# A nanobody against TIS1421-transposase protein A

The surface covered by this nanobody joined the target's amino terminus, an acidic stretch running from a helix into a loop, and a helical patch bearing tryptophan, leucine and arginine. The target was TIS1421-transposase protein A from the Burkholderia cepacia complex, possibly a single domain of it.

Target sequence: MYISDQVWSAITDYFDQAHARHRGRGRPRVSRRAVLSGIVSVLLEDMPWGDLPTRQFKVSGNTCWRQFREWVQTGTWSEIVDVLKAAWSQYGRIQWATLLTQAATKRIERMEARRPRQEK

Starting nanobody: EVQLVESGGGLVQPGGSLRLSCTTSTSSFSKLVLGWYRQAPGKQRELVASIFRRGRKLYADSMKGRFTISRDNARNTVFLEMNNLTTEDTAVYYCNAQVFDDDGDLVDYWGQGTQVTVSS

Folding the sequences together gives this model.
Amino acid sequence: MYISDQVWSAITDYFDQAHARHRGRGRPRVSRRAVLSGIVSVLLEDMPWGDLPTRQFKVSGNTCWRQFREWVQTGTWSEIVDVLKAAWSQYGRIQWATLLTQAATKRIERMEARRPRQEK
Amino acid sequence: EVQLVESGGGLVQPGGSLRLSCTTSTSSFSKLVLGWYRQAPGKQRELVASIFRRGRKLYADSMKGRFTISRDNARNTVFLEMNNLTTEDTAVYYCNAQVFDDDGDLVDYWGQGTQVTVSS
């Protein structure tokens, strides 16, 4: 959801150029597109991670939460947001990137503050 | 397939107000991400407002405080209430719906548009 074929192509093109990797010999067990789609859906729709429909997204909310945390910690998340901003601007949806950034910031602040809230 | 029908456009004086409506003919209205876009002659189509499945709203910066998006799931209708209109708001306004198909691909549906003209 939210990650069209064209938007996903921009993500993969960026990471292929920026992180010049040799081709892997196996395929990933979990689709990175599916994980990204889940993260973006949780953030834009303001849903609990546990409410992510696993059948529709083919990944769990817990998987998305763990990948989101890792991407934030490594700086990868900010790079992804920059690519999404550029891609969405071509479809008149640049404000989605602004909302995504605001939503992600709130989730990151809550994690660092360790507030007494259920994450579900 | 989602069909979208806009209404409520017309001619209005600067400072005036209009309410646009968009009705859909789908049994899955509550699962749609809905939006209003506009296109003035010779310009690219731009986002006016989005309303997400769980009710989170997003507005383009120039529309903040003047425009309100809302949805009525019981009537399969999305609204755009426009206040304090100026000649710069003159455009064709398009209703948009986004839905994920069974394969998880994002599909956009567009209405035919309704003309809004702000003229003194």
């Amino acid at each position: 959801m939210y990650i069209s074929d064209q938007v996903w192509s921009a993500i993969t093109d960026y990471f292929d150029q920026a992180h010049a990797r040799h081709r892997g010999r196996g395929r990933p067990r979990v689709s990175r597109r599916a994980v990204l789609s889940g993260i973006v859906s949780v953030l834009l729709e303001d849903m609990p991670w546990g409410d992510l429909p696993t059948r529709q997204f083919k990944v769990s909310g817990n998987t998305c939460w763990r990948q989101f945390r890792e991407w934030v910690q490594t700086g990868t998340w900010s790079e992804i947001v920059d690519v999404l901003k550029a891609a969405w601007s071509q479809y008149g949806r640049i404000q989605w990137a602004t909302l995504l950034t605001q939503a992600a910031t709130k989730r990151i602040e809550r994690m660092e503050a360790r507030r007494p809230r259920q994450e579900k | 397939e989602v069909q979208l029908v806009e209404s409520g456009g017309g001619l209005v004086q600067p400072g005036g107000s209009l309410r646009l409506s968009c009705t859909t003919s789908t049994s899955s209205f509550s699962k749609l991400v809905l939006g209003w876009y506009r296109q003035a002659p010779g310009k690219q189509r731009e986002l006016v407002a989005s309303i997400f499945r769980r009710g989170r709203k997003l507005y383009a910066d120039s529309m903040k405080g003047r425009f309100t998006i809302s949805r009525d799931n019981a009537r399969n209708t999305v609204f755009l209430e426009m206040n304090n209109l100026t000649t710069e708001d003159t455009a064709v306004y398009y209703c948009n719906a986004q839905v994920f198909d069974d394969d998880g691909d994002l599909v956009d549906y567009w209405g035919q548009g309704t003309q809004v003209t702000v003229s003194s």

All structures and binding outcomes were computed, and none was measured in the laboratory. Residues are numbered sequentially along each chain, without an antibody numbering scheme. Each variant was built on and compared with the reference, the best design up to that point.

## Phe52Leu and Arg54Gln

In the binder's CDR2, Phe52 lay among the target's Tyr2, Leu44, Glu45, Trp96 and Leu99, while Arg54 touched Glu45 and Met47 and formed a salt bridge with Asp51. Applied together, Phe52Leu and Arg54Gln yielded a looser predicted binder. The variant could not be placed reliably. Losing either the aromatic bulk or the charge could have been responsible.

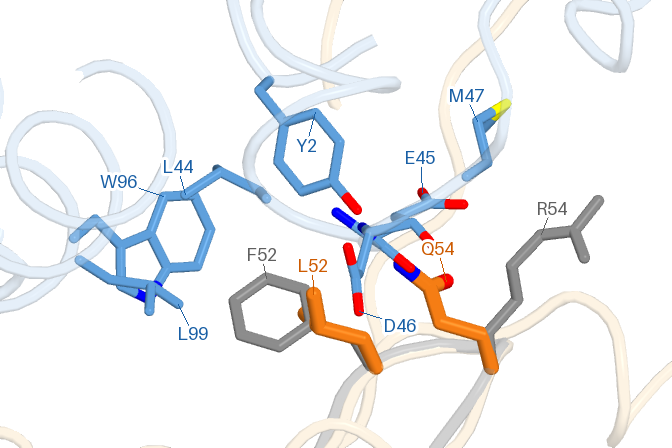
Phe52Leu and Arg54Gln are overlaid on the reference pose near target Tyr2, Glu45 and Trp96, with old side chains gray, new ones orange and target residues blue. Each close-up shows one of several predicted models, with close polar atoms joined by dashes; the text counts only contacts that most of the models share.

## Val33Pro, Leu58Asn and Leu106Val

The binder's Val33 (CDR1) and Leu106 (CDR3) both touched target Tyr2, and Leu58 (CDR2) rested against Gln95, Trp96 and Leu99. The predicted result of Val33Pro, Leu58Asn and Leu106Val was a setback, with no dependable binding geometry. Proline restricts the backbone and asparagine suits oily surfaces poorly, but the individual effects could not be separated.

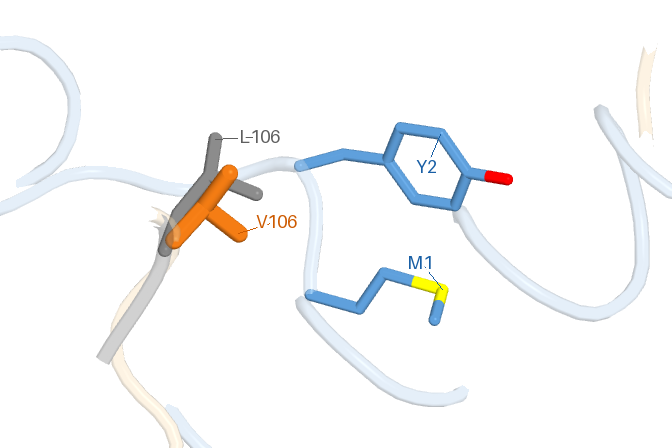
Leu106Val is overlaid on the reference pose beside target Met1 and Tyr2.

## Leu58Gly and Leu106Gly

Leu58Gly and Leu106Gly removed the binder side chains that met the target's Trp96 patch and Tyr2, respectively. The computed verdict on binding was unfavorable, and the model found no convincing arrangement. Glycine gives up nonpolar contact and loosens the backbone, either of which may have mattered.

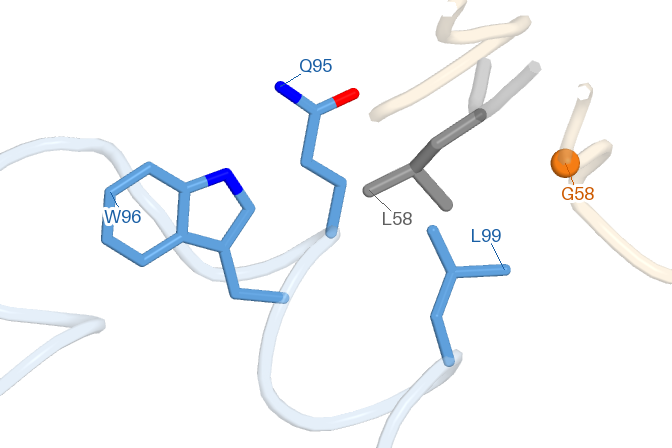
Leu58Gly is shown with target Gln95, Trp96 and Leu99.

## Arg53Leu, Arg56Asn and Asp103Ser

In CDR2, Arg53 touched target Met1 and paired with Glu45. Arg56 paired with Asp46, touched Leu99 and hydrogen-bonded to the Leu43 backbone, while Asp103 in CDR3 had no steady partner. Arg53Leu, Arg56Asn and Asp103Ser yielded a much tighter predicted binder, which became the reference.

The pose shifted. Leu53 lay against Met1, and the backbones of Leu53 and Arg54 both hydrogen-bonded to Glu45. Asn56 bonded to the Leu44 backbone beside Glu45 and Asp46, and Ser103 grazed Asp5 and Arg33. Binder Leu106 moved from Tyr2 to Arg93, Tyr37 lost its hydrogen bond to Arg93, and Leu58 left Trp96. Shorter side chains may have let CDR2 seat more snugly, outweighing the lost salt bridges, though no substitution could be credited alone.

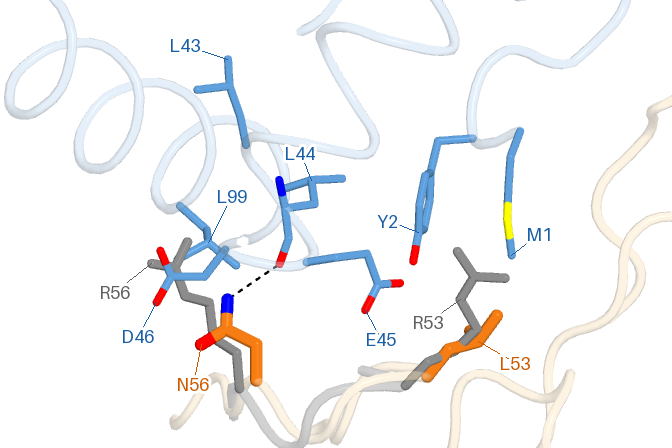
Arg56Asn and Arg53Leu are shown with target Met1, Leu43, Leu44, Glu45 and Asp46.

## Arg54Asp, Ser103Phe and Gly104Asn

Binder Arg54 engaged target Glu45, Met47 and Asp51. In CDR3, Ser103 skimmed Asp5 and Arg33, and Gly104 skimmed Ile3 and Ser4. In prediction, Arg54Asp, Ser103Phe and Gly104Asn amounted to a large setback, leaving the pose undetermined. An aspartate facing acidic residues would plausibly be repelled, although the bulkier CDR3 might also have contributed.

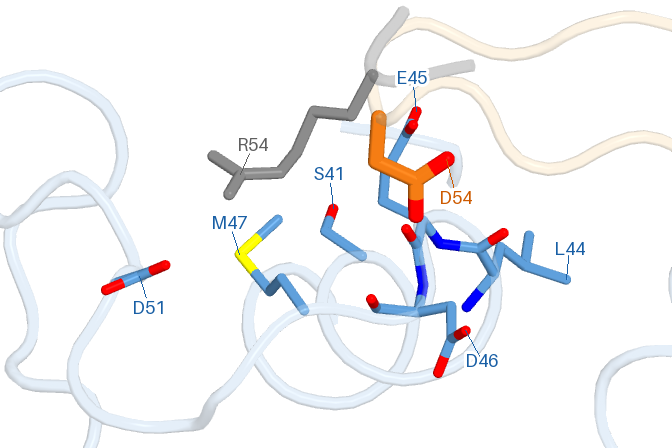
Arg54Asp is overlaid on the reference pose near target Glu45, Asp46, Met47 and Asp51.

## Phe100Tyr and Ser103Ala

Phe100 in the binder's CDR3 lay against target Met1 and Tyr2, while Ser103 made only glancing contact. Phe100Tyr and Ser103Ala were evaluated together, and the prediction was unfavorable. Tyr100 hydrogen-bonded to the backbone of Met1 and Tyr2 but no longer lay against Tyr2, and Ala103 had no lasting partner. The new bonds may not have repaid the lost packing.

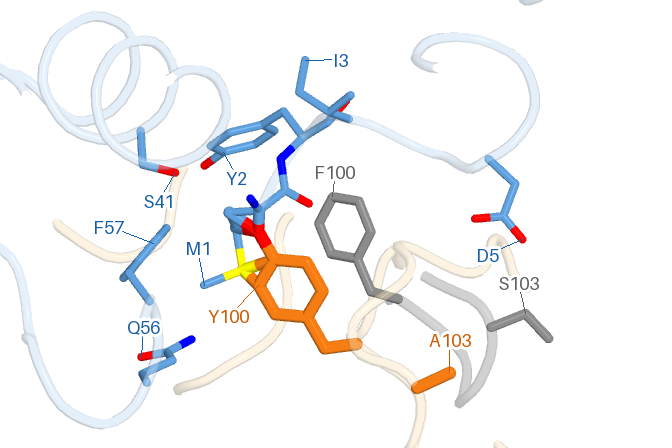
Phe100Tyr and Ser103Ala are shown with target Met1, Tyr2, Ile3 and Asp5.

## Asn56His

Binder Asn56 hydrogen-bonded to the target's Leu44 backbone and touched Glu45 and Asp46. Asn56His yielded a looser binder in the model. Histidine kept the hydrogen bond and the Asp46 contact but exchanged Glu45 for Leu99. Its ring probably fitted this turn less well than the compact amide.

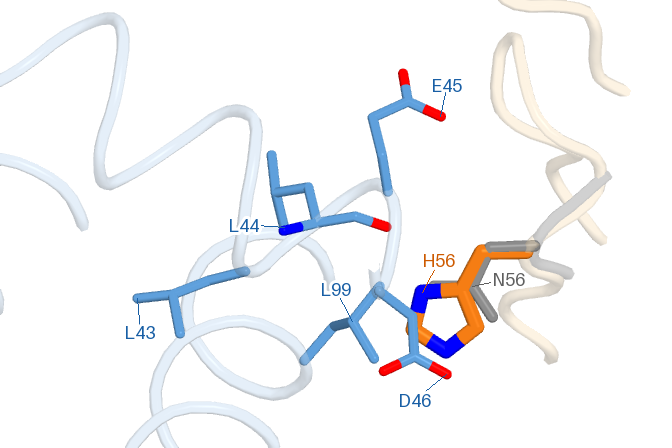
Asn56His is shown with target Leu44, Glu45, Asp46 and Leu99.

## Asp108Glu

Asp108 in the binder's CDR3 formed a salt bridge with target Arg93. Asp108Glu was, by prediction, a neutral change, and it was not retained. The longer glutamate only brushed Arg93, while binder Phe100 gained contact with Ser4. Either the salt bridge contributed little or the new contact offset its loss.

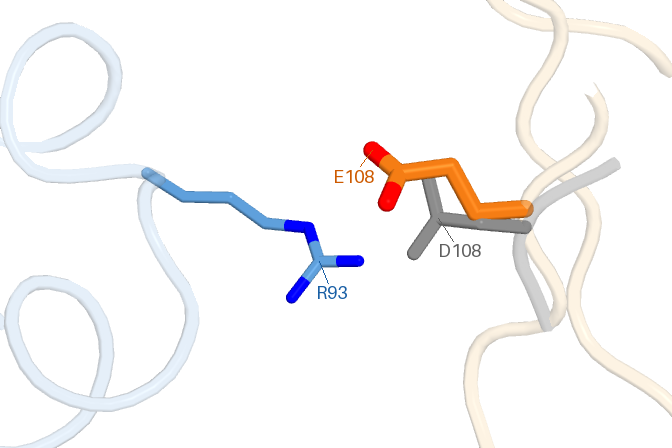
Asp108Glu is shown with target Arg93.

## Arg54Gln and Asp105Asn

Binder Arg54 touched target Met47 and paired with Asp51, while Asp105 in CDR3 hovered near Ser4, Asp5 and Gln6. Arg54Gln and Asp105Asn received a favorable computed verdict, and the variant became the reference.

Gln54 kept only the backbone hydrogen bond to Glu45, and Asn105 bonded to Gln6. Binder Gln98 gained hydrogen bonds to Gln95 and Trp96, and Leu58 moved from Leu99 to Thr98. Removing a negative charge near target Asp5 plausibly helped, though the pairing obscured each substitution's share.

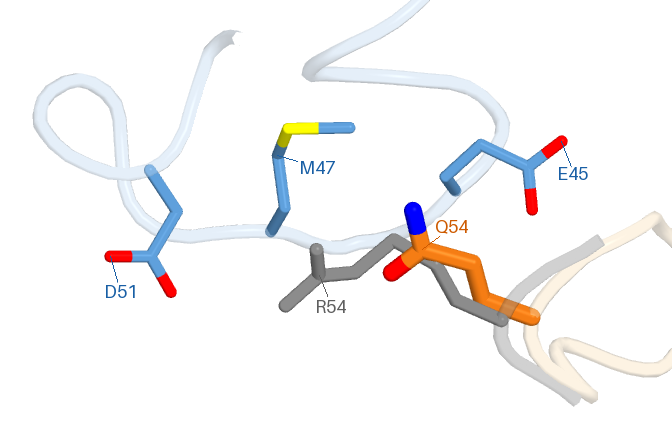
Arg54Gln is shown with target Glu45, Met47 and Asp51.

## Phe100Tyr

Binder Phe100 now lay against target Met1, Tyr2 and Ser4. Applied alone, Phe100Tyr yielded a looser predicted binder. Tyrosine preserved those contacts and added hydrogen bonds to the backbone of Tyr2, Ile3 and Ser4, so the contacts did not explain the decline. The cost of stripping water from the hydroxyl could account for both variants carrying Tyr100.

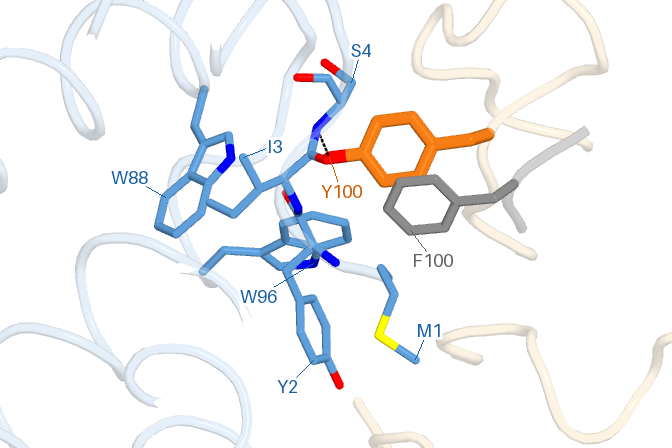
Phe100Tyr is shown with target Met1, Tyr2, Ile3 and Ser4.

## Leu106Val

Binder Leu106 touched target Ser4, Arg93 and Trp96. On its own, Leu106Val was a predicted improvement and was carried forward.

Valine scarcely reached Arg93, but its neighbors rearranged: the Ser103 backbone hydrogen-bonded to target Arg33, Asn105 met Ser4, and Leu58 returned from Thr98 to Leu99. Binder Gln98 lost its bond to Gln95, and Phe100 left Ser4. The smaller side chain may have allowed CDR3 to settle. The earlier setback involving Val106 might then have reflected its companion substitutions or the different starting pose.

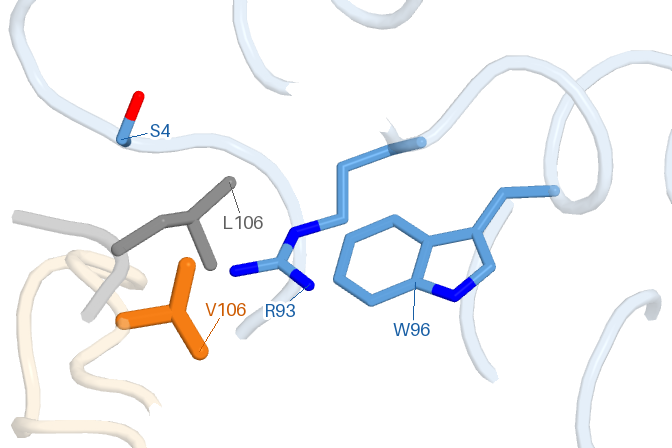
Leu106Val is shown with target Ser4, Arg93 and Trp96.

## Phe52Arg

Binder Phe52 occupied the largely nonpolar hollow formed by target Tyr2, Leu44, Glu45, Trp96 and Leu99. The predicted effect of Phe52Arg on binding was strongly unfavorable, and no credible complex emerged. Even with Glu45 nearby, burying a charge among these aromatic and aliphatic groups was probably costly.

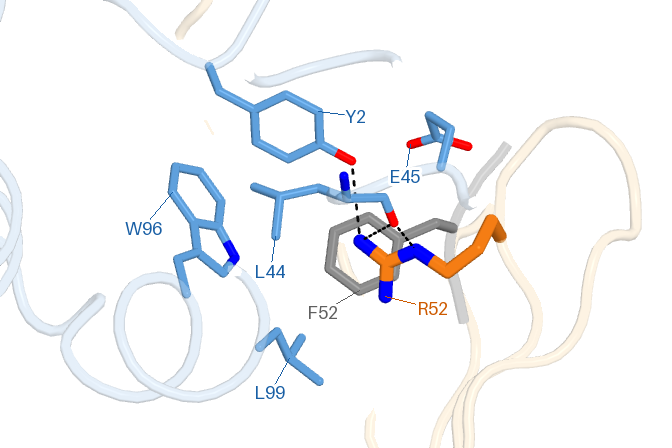
Phe52Arg is shown with target Tyr2, Leu44, Glu45, Trp96 and Leu99.

## Phe52Tyr and Asp108Tyr

Binder Phe52 filled that same hollow, and Asp108 paired with target Arg93. Phe52Tyr and Asp108Tyr yielded a much looser predicted binder, with no reliable pose. Since the salt bridge had been lost before without evident penalty, suspicion fell on the hydroxyl at position 52 or the bulk at position 108.

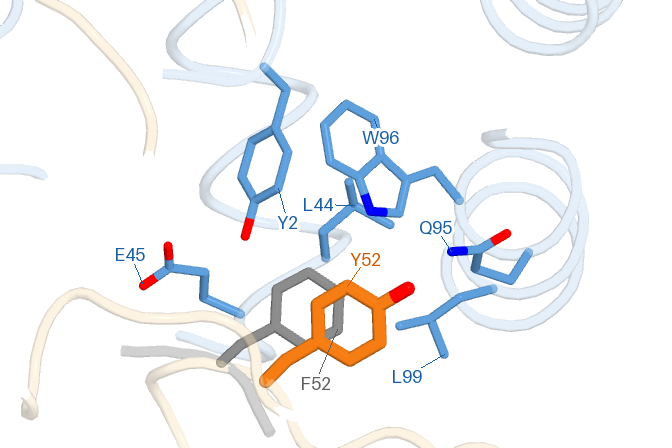
Phe52Tyr is shown with target Tyr2, Leu44, Trp96 and Leu99.

## Gln54Arg

Binder Gln54 held target Glu45 only through a backbone hydrogen bond. Gln54Arg, a return to the starting residue, was a computed improvement and gave the new reference. Arginine kept that bond, lay along Glu45 and Met47, and restored the salt bridge with Asp51. Its reach and charge apparently suited the acidic loop, suggesting that Asp105Asn had driven the earlier joint gain.

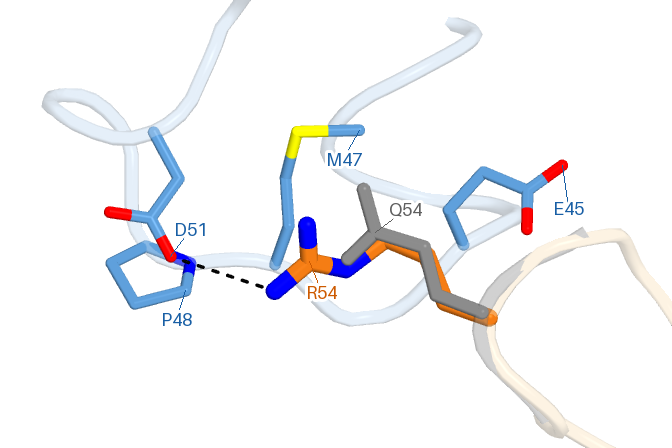
Gln54Arg is shown with target Glu45, Met47, Pro48 and Asp51.

## Leu53Asp

Binder Leu53 rested on target Met1 and Glu45, with its backbone hydrogen-bonded to the latter. Leu53Asp was evaluated, and the prediction was strongly unfavorable. Aspartate lost those interactions and set its charge close to Glu45. The pose shifted, and binder Phe100 parted from Trp96. Repulsion probably compounded the loss of nonpolar contact.

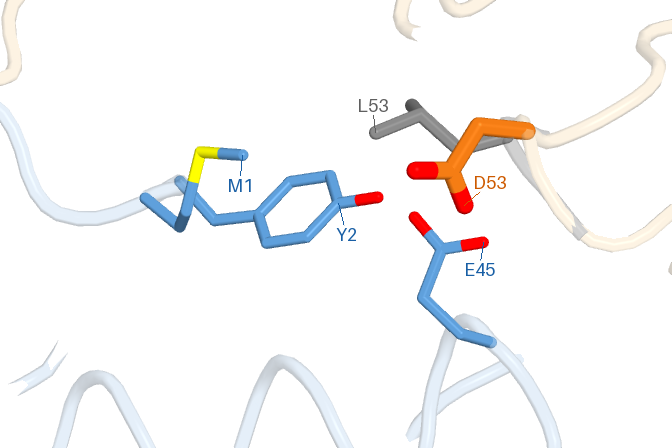
Leu53Asp is shown with target Met1, Tyr2 and Glu45.

## Asn56Tyr

Binder Asn56 still bonded to the target's Leu44 backbone beside Glu45 and Asp46. Asn56Tyr yielded a far looser binder in the model, which could not position it with confidence. Taken with the histidine result, this suggested that the site accommodated rings poorly, especially large ones.

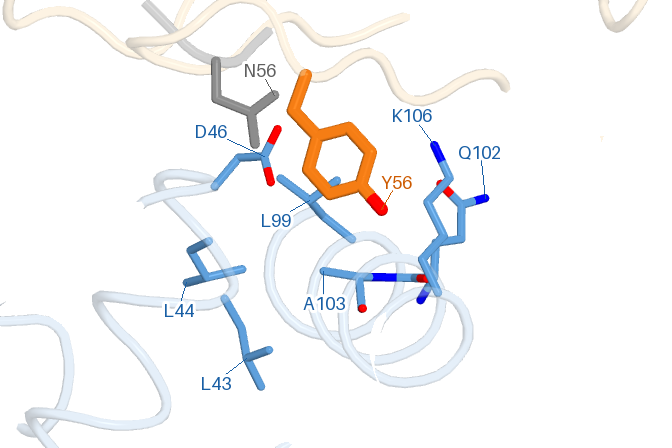
Asn56Tyr is shown with target Leu43, Leu44, Asp46 and Leu99.

## Asn105Tyr

Binder Asn105 now hydrogen-bonded to both the backbone and side chain of target Asp5. Asn105Tyr was a large predicted setback. Tyrosine lost those bonds and merely grazed Gln6. The small, neutral amide seemed to complement Asp5 in a way that neither a bulky ring nor the original aspartate could.

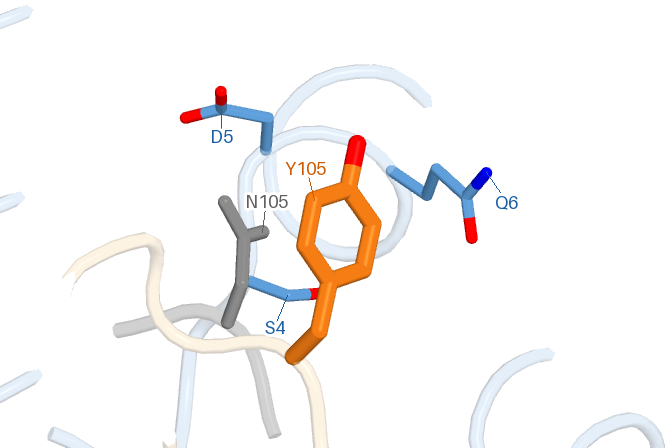
Asn105Tyr is shown with target Ser4, Asp5 and Gln6.

## Gly104Phe

Binder Gly104 passed lightly over the target's Met1 through Ser4. The computed verdict on Gly104Phe was strongly unfavorable. Phenylalanine rested on Met1, but Asn105 lost its bond to the Asp5 backbone and Phe52 lost contact with Glu45. Glycine's small size or backbone freedom probably let the loop lie properly against the terminus.

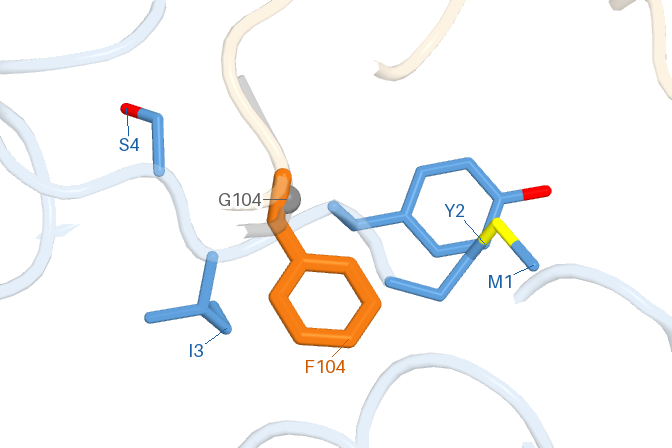
Gly104Phe is shown with target Met1, Tyr2, Ile3 and Ser4.

## The final design and the target's preferences

The best design was the reference obtained with Gln54Arg. It differed from the start by Arg53Leu, Arg56Asn, Asp103Ser, Asp105Asn and Leu106Val, had a confidently modelled interface, and was predicted to bind far better.

Final nanobody: EVQLVESGGGLVQPGGSLRLSCTTSTSSFSKLVLGWYRQAPGKQRELVASIFLRGNKLYADSMKGRFTISRDNARNTVFLEMNNLTTEDTAVYYCNAQVFDDSGNVVDYWGQGTQVTVSS

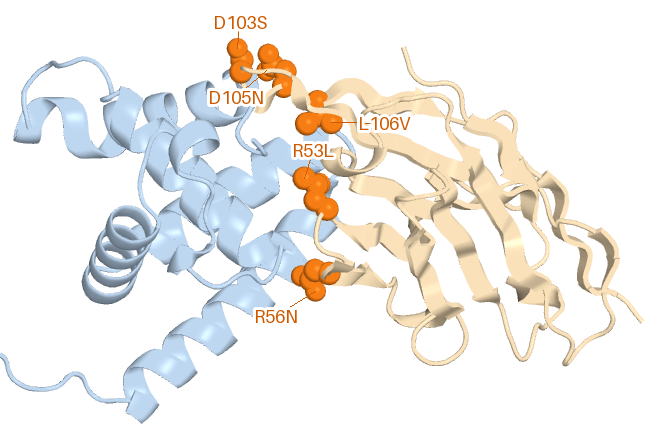
The final complex is shown with the target pale blue, the binder pale orange and the side chains that differ from the start as orange spheres.

The predictions favored a nonpolar center, with binder Phe52 in the hollow between target Tyr2, Leu44, Trp96 and Leu99, and Phe100 against Met1, Tyr2 and Trp96. Binder Val33 and Leu58 flanked this center, though neither was tested alone. Along the acidic stretch, they favored leucine at binder position 53, arginine at 54 to reach Asp51, and a compact amide at 56 to meet the Leu44 backbone.

In CDR3, the predictions favored small residues: glycine at 104, asparagine at 105 facing target Asp5, and valine at 106. Serine at 103 accompanied a gain without being isolated, and position 108 accepted either acidic residue. They disfavored negative charge near target Glu45, Asp51 or Asp5, arginine at 52, a hydroxyl on the ring at 100, and aromatic bulk at 56, 104 or 105.